Biochemist: What is the starting design, and how does it sit on its target?

The target, a bacterial YcfA family protein or possibly one domain of it: MLLSCLFRKNSFKGINIWETLQNLSIDPMKVKEIISIIEDDGWYLVRIRGSHRQYKHLTKVGLVTIPGKLSDDLAPGTLNNILKQSGLK

The starting nanobody: QVQLVESGGGLVQAGGSLRLSCAASGIILSDYENAWYRQDPGKQRALVARIKLSGNTYYDDSVKGRFTISRDNAKNTVHLQMNSLKPEDTAVYYCNALDLDTDEHYWGQGTQVTVSS

Predicted structure:
Amino acid sequence: MLLSCLFRKNSFKGINIWETLQNLSIDPMKVKEIISIIEDDGWYLVRIRGSHRQYKHLTKVGLVTIPGKLSDDLAPGTLNNILKQSGLK
Amino acid sequence: QVQLVESGGGLVQAGGSLRLSCAASGIILSDYENAWYRQDPGKQRALVARIKLSGNTYYDDSVKGRFTISRDNAKNTVHLQMNSLKPEDTAVYYCNALDLDTDEHYWGQGTQVTVSS
């Protein structure tokens, strides 16, 4: 049976982890959507190599790397790594 | 075939305003990082303003507070509202779309802005 739910973009600031996990299991996030989320958090693009985008933040340490085409579904493990790199988890 | 077509340039007195428009075909601008560049006579193109996928904006310090970039997704256009114009704003202004999958830039043909004293 196919479960069809409307994916609703949630703010990752003040995130309800339970709602995020439910959303990923039903309607995976697109690469374009996570880019918008980290841009909202203050990350800015510094380089594109192939389909890999590297971001920096003015006050957070390190890089966030976002792979894949904008229209691709983001694997849950890749999303988890991006959230950790960006300090949103 | 991607086309970006600028309009709204012209001659204006210092202190005046102009609104530049960039109409796109062959792409959906909201899937791109969009920008306006300008080229002074004898110089390289310089970034003026950028609007990111999120809608967040960036401005060069020389135009901050005077210029506003915006995107109209329904019309597939990007705009540059240019207020309090100065003679040093005289340049050819170019619309740009950056393909975030390929690192390719698409450019318009440019529109002349001339600000007289």

Structural biologist: All structures and effects on binding here come from computation, not experiment. Numbering runs sequentially along each chain, without an antibody scheme.

CDR1 and CDR2 face a target helix. The nanobody's Asp31 forms a salt bridge with Lys32 there, Leu53 rests against Lys32 and Ile35, and Lys52, Ser54 and Asn56 gather around Glu39. CDR3 reaches the target's strands and a loop, with Leu100 against Leu70, Asp101 paired with Arg53, and Asp103 against Ile48.

Biochemist: The first round changes the nanobody's Lys52 to Leu, Tyr58 to His and Leu98 to Arg. What happens?

Structural biologist: It is predicted to bind far more tightly and becomes the parent sequence. Leu52 lies against the target's Glu39 as lysine did, His58 newly grazes Tyr44, and Arg98 settles onto Leu45, which leucine only brushed. Closer packing may help, but no single mutation can take the credit.

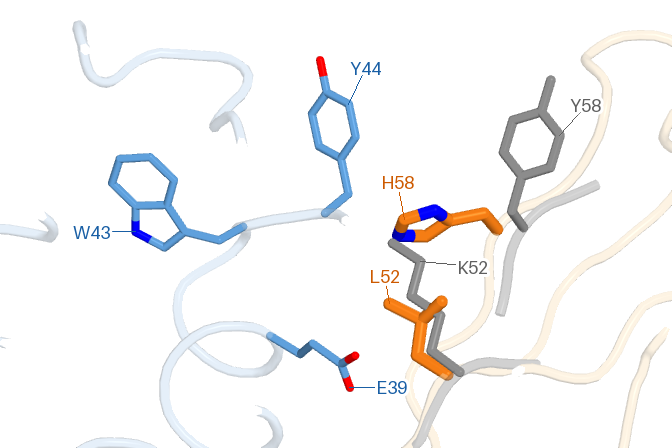
Lys52 to Leu and Tyr58 to His near the target's Glu39, Trp43 and Tyr44, with old side chains gray, new ones orange and target residues blue. Each close-up shows one of several predicted models, with close polar atoms joined by dashes; the text counts only contacts that most of the models share.

Biochemist: Next come Asn56 to Thr, Arg98 to Lys and Asp101 to Gly.

Structural biologist: These are predicted to weaken binding greatly, and the model cannot place the nanobody reliably. In the parent, Asn56 hydrogen-bonds to the target's Glu39 and Asp40, while Asp101 pairs with Arg53 and bonds to the backbone of Leu70. Glycine has no side chain for either of Asp101's jobs, making it a plausible culprit.

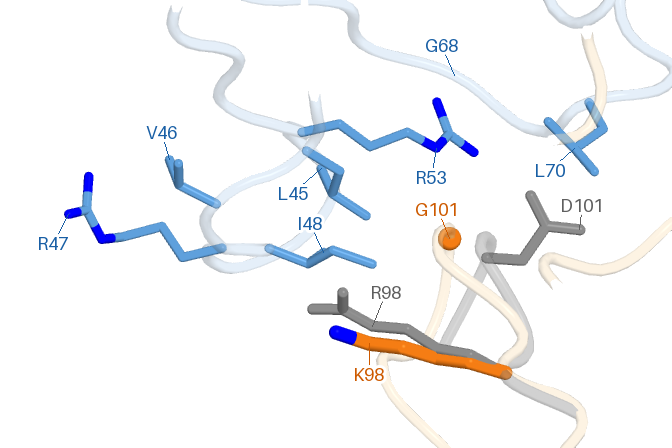
Asp101 to Gly and Arg98 to Lys, laid onto the parent's pose near the target's Leu45, Ile48, Arg53 and Leu70.

Biochemist: What about Asp31 to Leu, Glu33 to Tyr and Asn56 to Thr?

Structural biologist: Predicted binding is about unchanged, so the parent stays. Leu31 trades the salt bridge with the target's Lys32 for packing. Tyr33 removes a negative charge near Glu39 and hydrogen-bonds to it and Tyr55. Thr56 keeps the bond to Asp40, which the nanobody's Ser54 now also reaches, but loses the one to Glu39. Gains and losses may cancel.

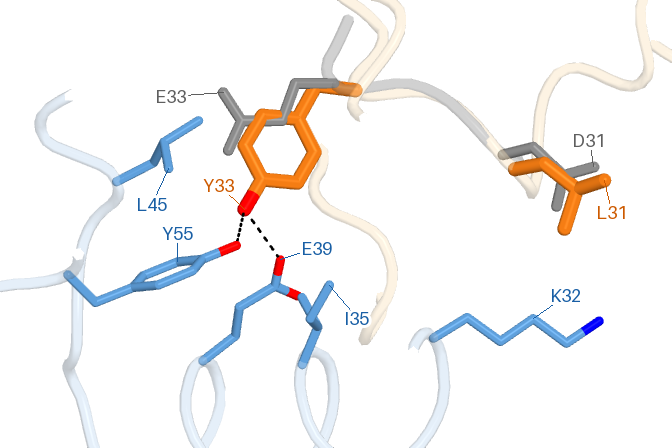
Glu33 to Tyr and Asp31 to Leu near the target's Lys32, Glu39, Leu45 and Tyr55.

Biochemist: And Leu52 to Val with His58 to Asp?

Structural biologist: The pair is predicted to strengthen binding, and both are carried forward. Val52 still leans on the target's Glu39, while Asp58 gives up the faint touch on Tyr44. Perhaps the smaller valine fits more comfortably, but the contacts don't explain the gain.

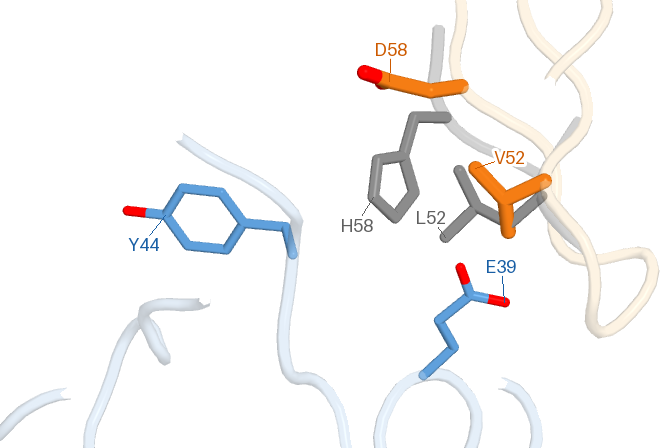
Leu52 to Val and His58 to Asp beside the target's Glu39 and Tyr44.

Biochemist: Then Ile28 to Thr, Val52 to Lys and Arg98 to Leu?

Structural biologist: This design is predicted to bind more weakly and is dropped. Position 28 has no lasting contact either way, Leu98 skims the target's Leu45 but no longer Ile48, and Lys52 still meets Glu39. One might expect lysine to suit that acid, yet no salt bridge appears.

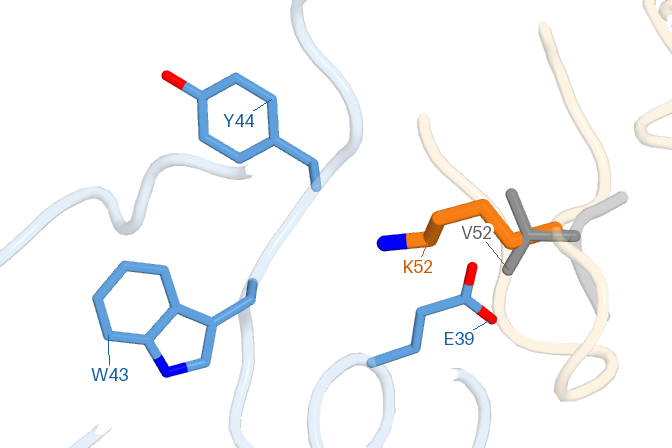
Val52 to Lys near the target's Glu39, Trp43 and Tyr44.

Biochemist: How do Val52 to Thr, Asp101 to Asn and Asp103 to His fare?

Structural biologist: They are computed to be highly unfavorable, leaving no dependable pose. Threonine puts a hydroxyl where valine meets the target's Glu39, and histidine adds bulk against Ile48. Asparagine keeps Asp101's shape without its charge, so losing the salt bridge to the target's Arg53 may contribute.

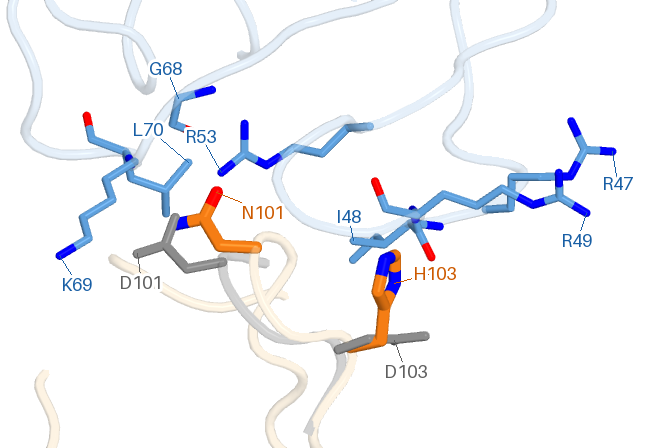
Asp101 to Asn and Asp103 to His, laid onto the parent's pose near the target's Ile48, Arg53 and Leu70.

Biochemist: What of Val52 to Arg with Arg98 to Lys?

Structural biologist: By the model, that is much less likely to bind. Arg52 still lies against the target's Glu39, and Lys98 brushes Leu45 and Ile48 as arginine did, so the contacts offer little explanation. As with lysine, a long positive side chain at 52 gains no salt bridge and may simply fit poorly.

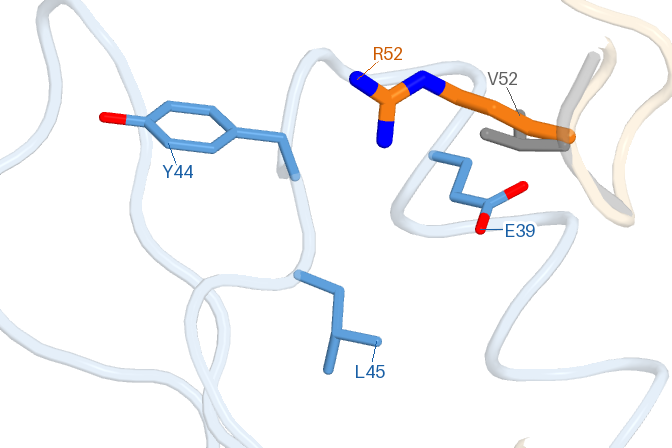
Val52 to Arg near the target's Glu39, Tyr44 and Leu45.

Biochemist: Now Leu53 to His, Ser54 to Gln and Asp99 to Asn.

Structural biologist: Predicted binding weakens sharply, and the placement becomes uncertain. The parent's Leu53 packs against the target's Lys32 and Ile35, and its small Ser54 hydrogen-bonds to Glu39. A polar ring and a longer amide may fit this helix badly. The nanobody's Asp99 only grazes Ile48, so it seems a less likely cause.

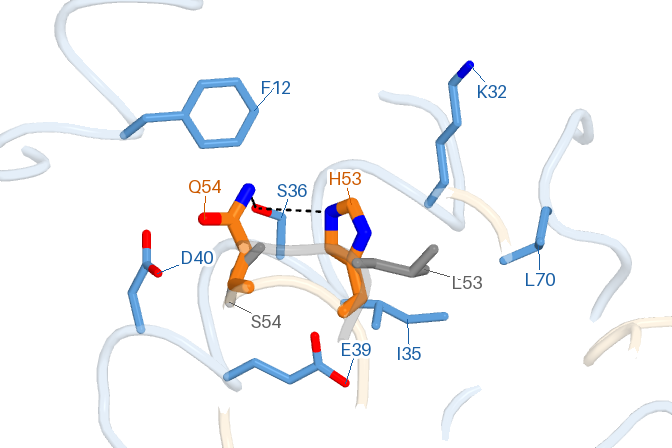
Leu53 to His and Ser54 to Gln near the target's Lys32, Ile35, Ser36 and Glu39.

Biochemist: What follows from Asn34 to Thr, Asn56 to Lys and Arg98 to His?

Structural biologist: The design is predicted to bind more tightly, and all three enter the parent sequence. Position 34 makes no regular contact, and His98 touches as lightly as arginine did. Lys56 gives up asparagine's hydrogen bonds and sits loosely by the target's Glu39 and Asp40, where its positive charge may help.

Elsewhere, the nanobody's Ser54 loses one bond to Glu39, while Leu100 gains packing against the target's Ile48 and Asp101 against Leu70. The benefit could lie in that closer CDR3 fit.

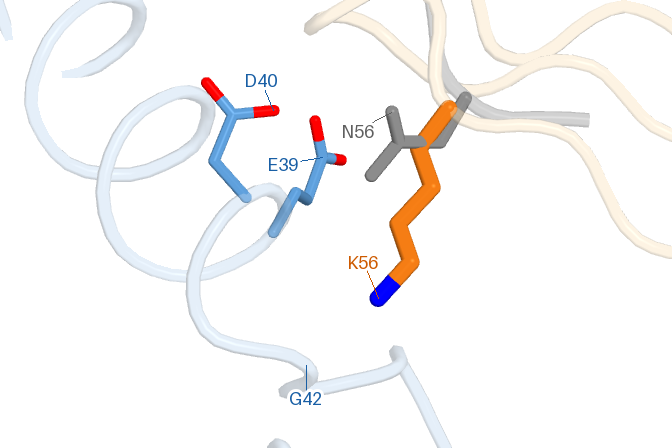
Asn56 to Lys beside the target's Glu39, Asp40 and Gly42.

Biochemist: And Asp31 to Ser, Leu53 to Pro and Ser54 to Asn?

Structural biologist: Those are computed to be very unfavorable, with no trustworthy pose. Ser31 cannot keep the salt bridge to the target's Lys32. The parent's Leu53 now spans the target's Ile35 and Leu70 and bonds to Glu39 through its backbone, whereas proline lacks both the reach and a backbone NH. Asn54 may also crowd the helix.

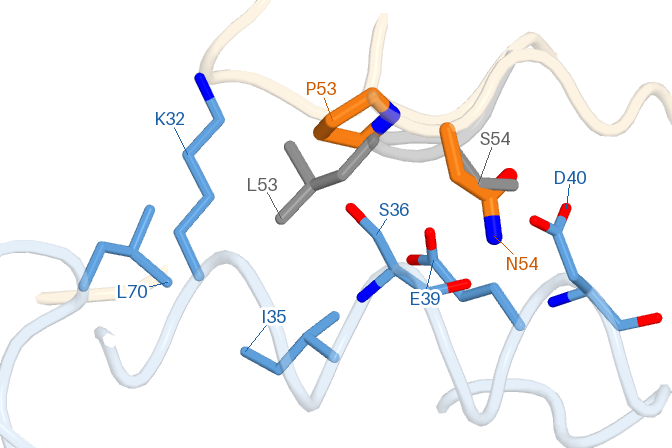
Leu53 to Pro and Ser54 to Asn, laid onto the parent's pose near the target's Ile35, Ser36, Glu39 and Leu70.

Biochemist: How about Asp31 to Tyr, Val52 to Thr and Asp101 to Gln?

Structural biologist: The model makes binding far less likely and finds no convincing arrangement. Besides making position 52 more polar, this removes the charges behind both salt bridges, to the target's Lys32 and Arg53. Since a design with Leu31 held level, I suspect position 101 more than 31.

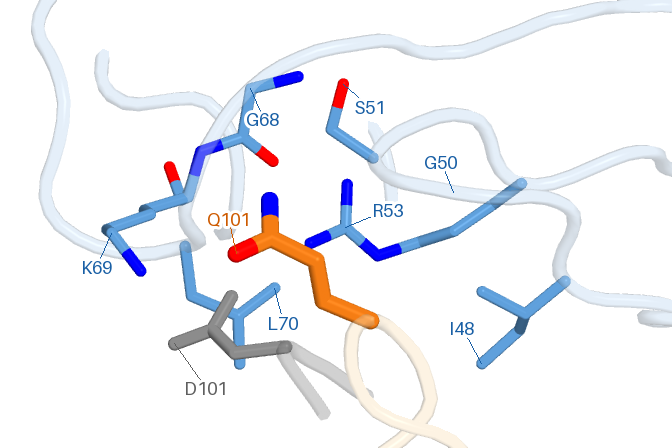
Asp101 to Gln, laid onto the parent's pose near the target's Arg53, Lys69 and Leu70.

Biochemist: Take His98 to Ile, Asp101 to Glu and Asp103 to Trp.

Structural biologist: Together they are predicted to weaken binding severely, and the pose is unresolved. Glutamate keeps the charge, but its extra carbon may spoil the simultaneous fit to the target's Arg53 and Leu70 backbone. Bulky Trp103 beside the target's Ile48 could equally be responsible, and Ile98 cannot be excluded.

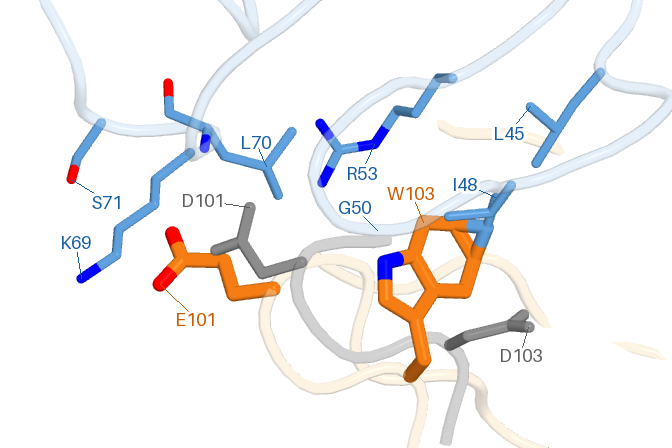
Asp101 to Glu and Asp103 to Trp near the target's Ile48, Arg53 and Leu70.

Biochemist: What do Leu53 to Tyr and Lys56 to Tyr do?

Structural biologist: That nanobody is predicted to bind much more weakly. Tyr53 leaves the target's Ile35 and Leu70 for Lys32, and the nanobody's Asp31 loses its salt bridge there. Tyr56 only skims the target's Glu39 and brings no positive charge. Ser54 regains a bond to Glu39, apparently too little to compensate.

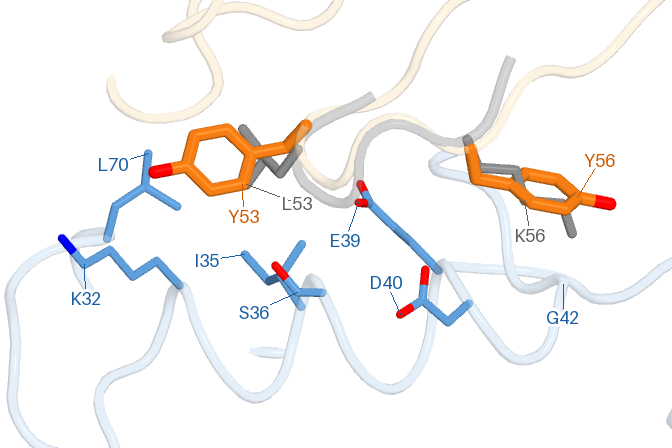
Leu53 to Tyr and Lys56 to Tyr near the target's Lys32, Ile35, Glu39 and Leu70.

Biochemist: Then Glu33 to Asp with Leu100 to Gln?

Structural biologist: Binding becomes far less likely, by the model, and no firm pose emerges. Asp33 retains the negative charge that sat near the target's Glu39. Leu100 packs against the target's Ile48 and Leu70, and polar glutamine is probably a poor partner for those hydrocarbon side chains.

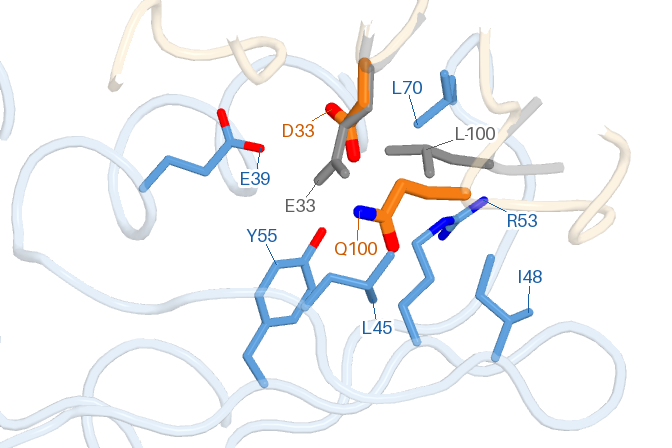
Leu100 to Gln and Glu33 to Asp, laid onto the parent's pose near the target's Glu39, Ile48 and Leu70.

Biochemist: And Leu100 to Tyr with Asp103 to Met?

Structural biologist: The computed effect is strongly unfavorable, with the placement in doubt. Both original side chains rest on the target's Ile48. Their replacements offer ample nonpolar surface but are larger, suggesting that shape matters here as well as hydrophobicity.

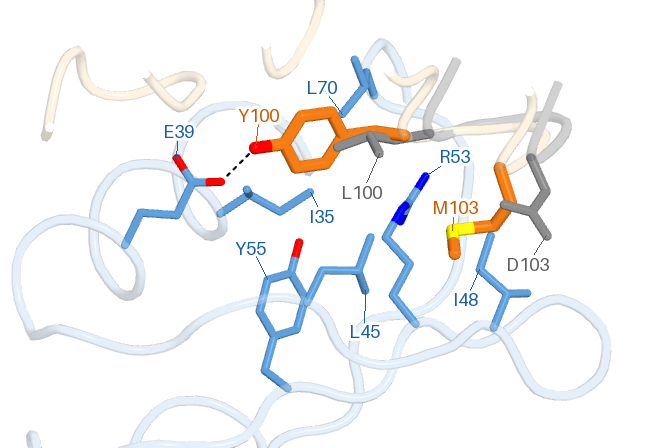
Leu100 to Tyr and Asp103 to Met near the target's Ile48, Arg53, Tyr55 and Leu70.

Biochemist: What about Val52 to Pro, Leu100 to Thr and Asp101 to Thr?

Structural biologist: A large weakening of binding is predicted, without a reliable pose. Threonine is short for bridging the target's Ile48 and Leu70 from position 100, and has no charge for Arg53 at 101. Proline may also distort CDR2 beside the target's Glu39.

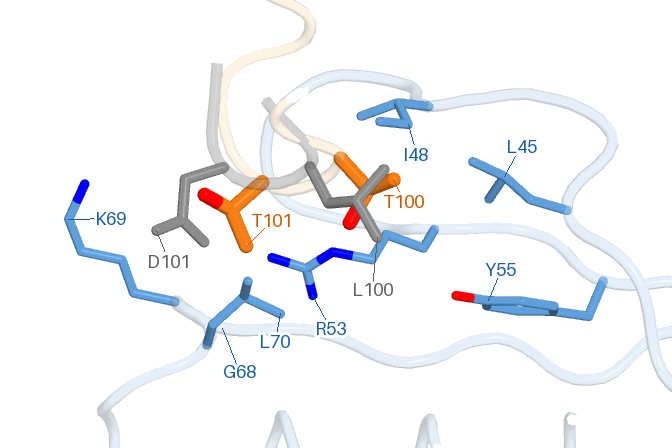
Asp101 to Thr and Leu100 to Thr, laid onto the parent's pose near the target's Ile48, Arg53 and Leu70.

Biochemist: Next, Ser30 to Pro, Leu53 to Glu and Ser54 to Ala.

Structural biologist: These are computed to be markedly unfavorable, and the nanobody has no clear position. Pro30 could disturb the backbone bond to the target's Lys32. Glu53 would bring charge against nonpolar Ile35 and Leu70, and Ala54 lacks the hydroxyl that bonds to Asp40.

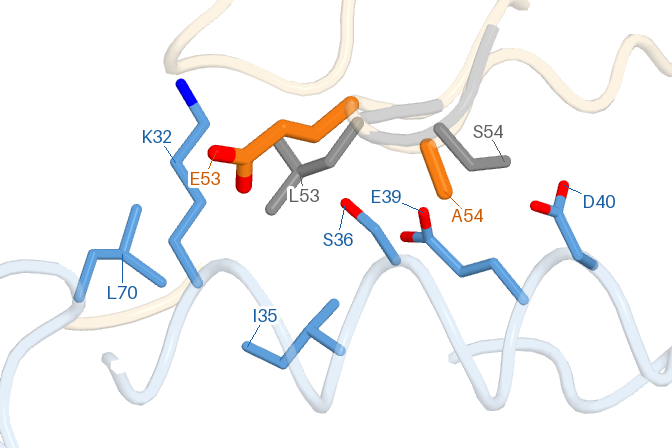
Leu53 to Glu and Ser54 to Ala, laid onto the parent's pose near the target's Ile35, Glu39, Asp40 and Leu70.

Biochemist: And Glu33 to Ile, Ser54 to Tyr and Leu100 to Glu?

Structural biologist: That combination is predicted to bind far more weakly, with no settled pose. Ile33 removes a like charge near the target's Glu39, but Tyr54 may be too big beside Ser36, and Glu100 would put an acid against Ile48 and Leu70.

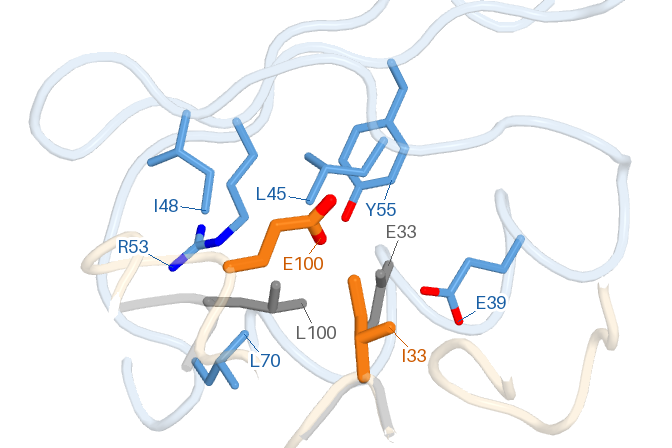
Leu100 to Glu and Glu33 to Ile, laid onto the parent's pose near the target's Glu39, Ile48 and Leu70.

Biochemist: Which design is best overall?

Structural biologist: The parent from round nine, with Thr34, Val52, Lys56, Asp58 and His98. Its interface is confidently modelled, and it is predicted to bind far more tightly than the start.

Its sequence: QVQLVESGGGLVQAGGSLRLSCAASGIILSDYETAWYRQDPGKQRALVARIVLSGKTDYDDSVKGRFTISRDNAKNTVHLQMNSLKPEDTAVYYCNAHDLDTDEHYWGQGTQVTVSS

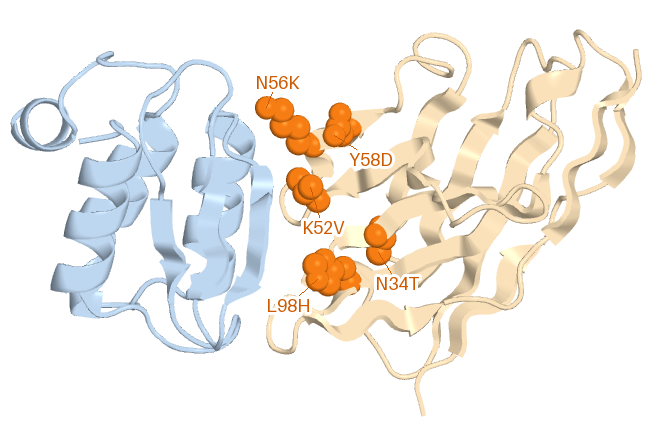
The final complex, with the target pale blue, the nanobody pale orange and side chains that differ from the start as orange spheres.

Biochemist: So what does this target want from a binder?

Structural biologist: The predictions favor keeping two anchors, though every round combines mutations, so individual roles are inferred. In CDR3, they favor leucine at 100 against the target's Ile48 and Leu70, and aspartate at 101 for Arg53 and the Leu70 backbone. In CDR2, they favor leucine at 53 against the target's Ile35 and Leu70, and a small serine at 54 bonding to Glu39 and Asp40.

The gains come around those anchors, in designs with a modest aliphatic side chain at 52 and, later, lysine at 56 near the target's acids. Positions 31 and 33 tolerate at least one joint change. The predictions argue against long positive side chains at 52, extra bulk at 54 or 103, polar or aromatic replacements for either leucine, and even conservative swaps of Asp101.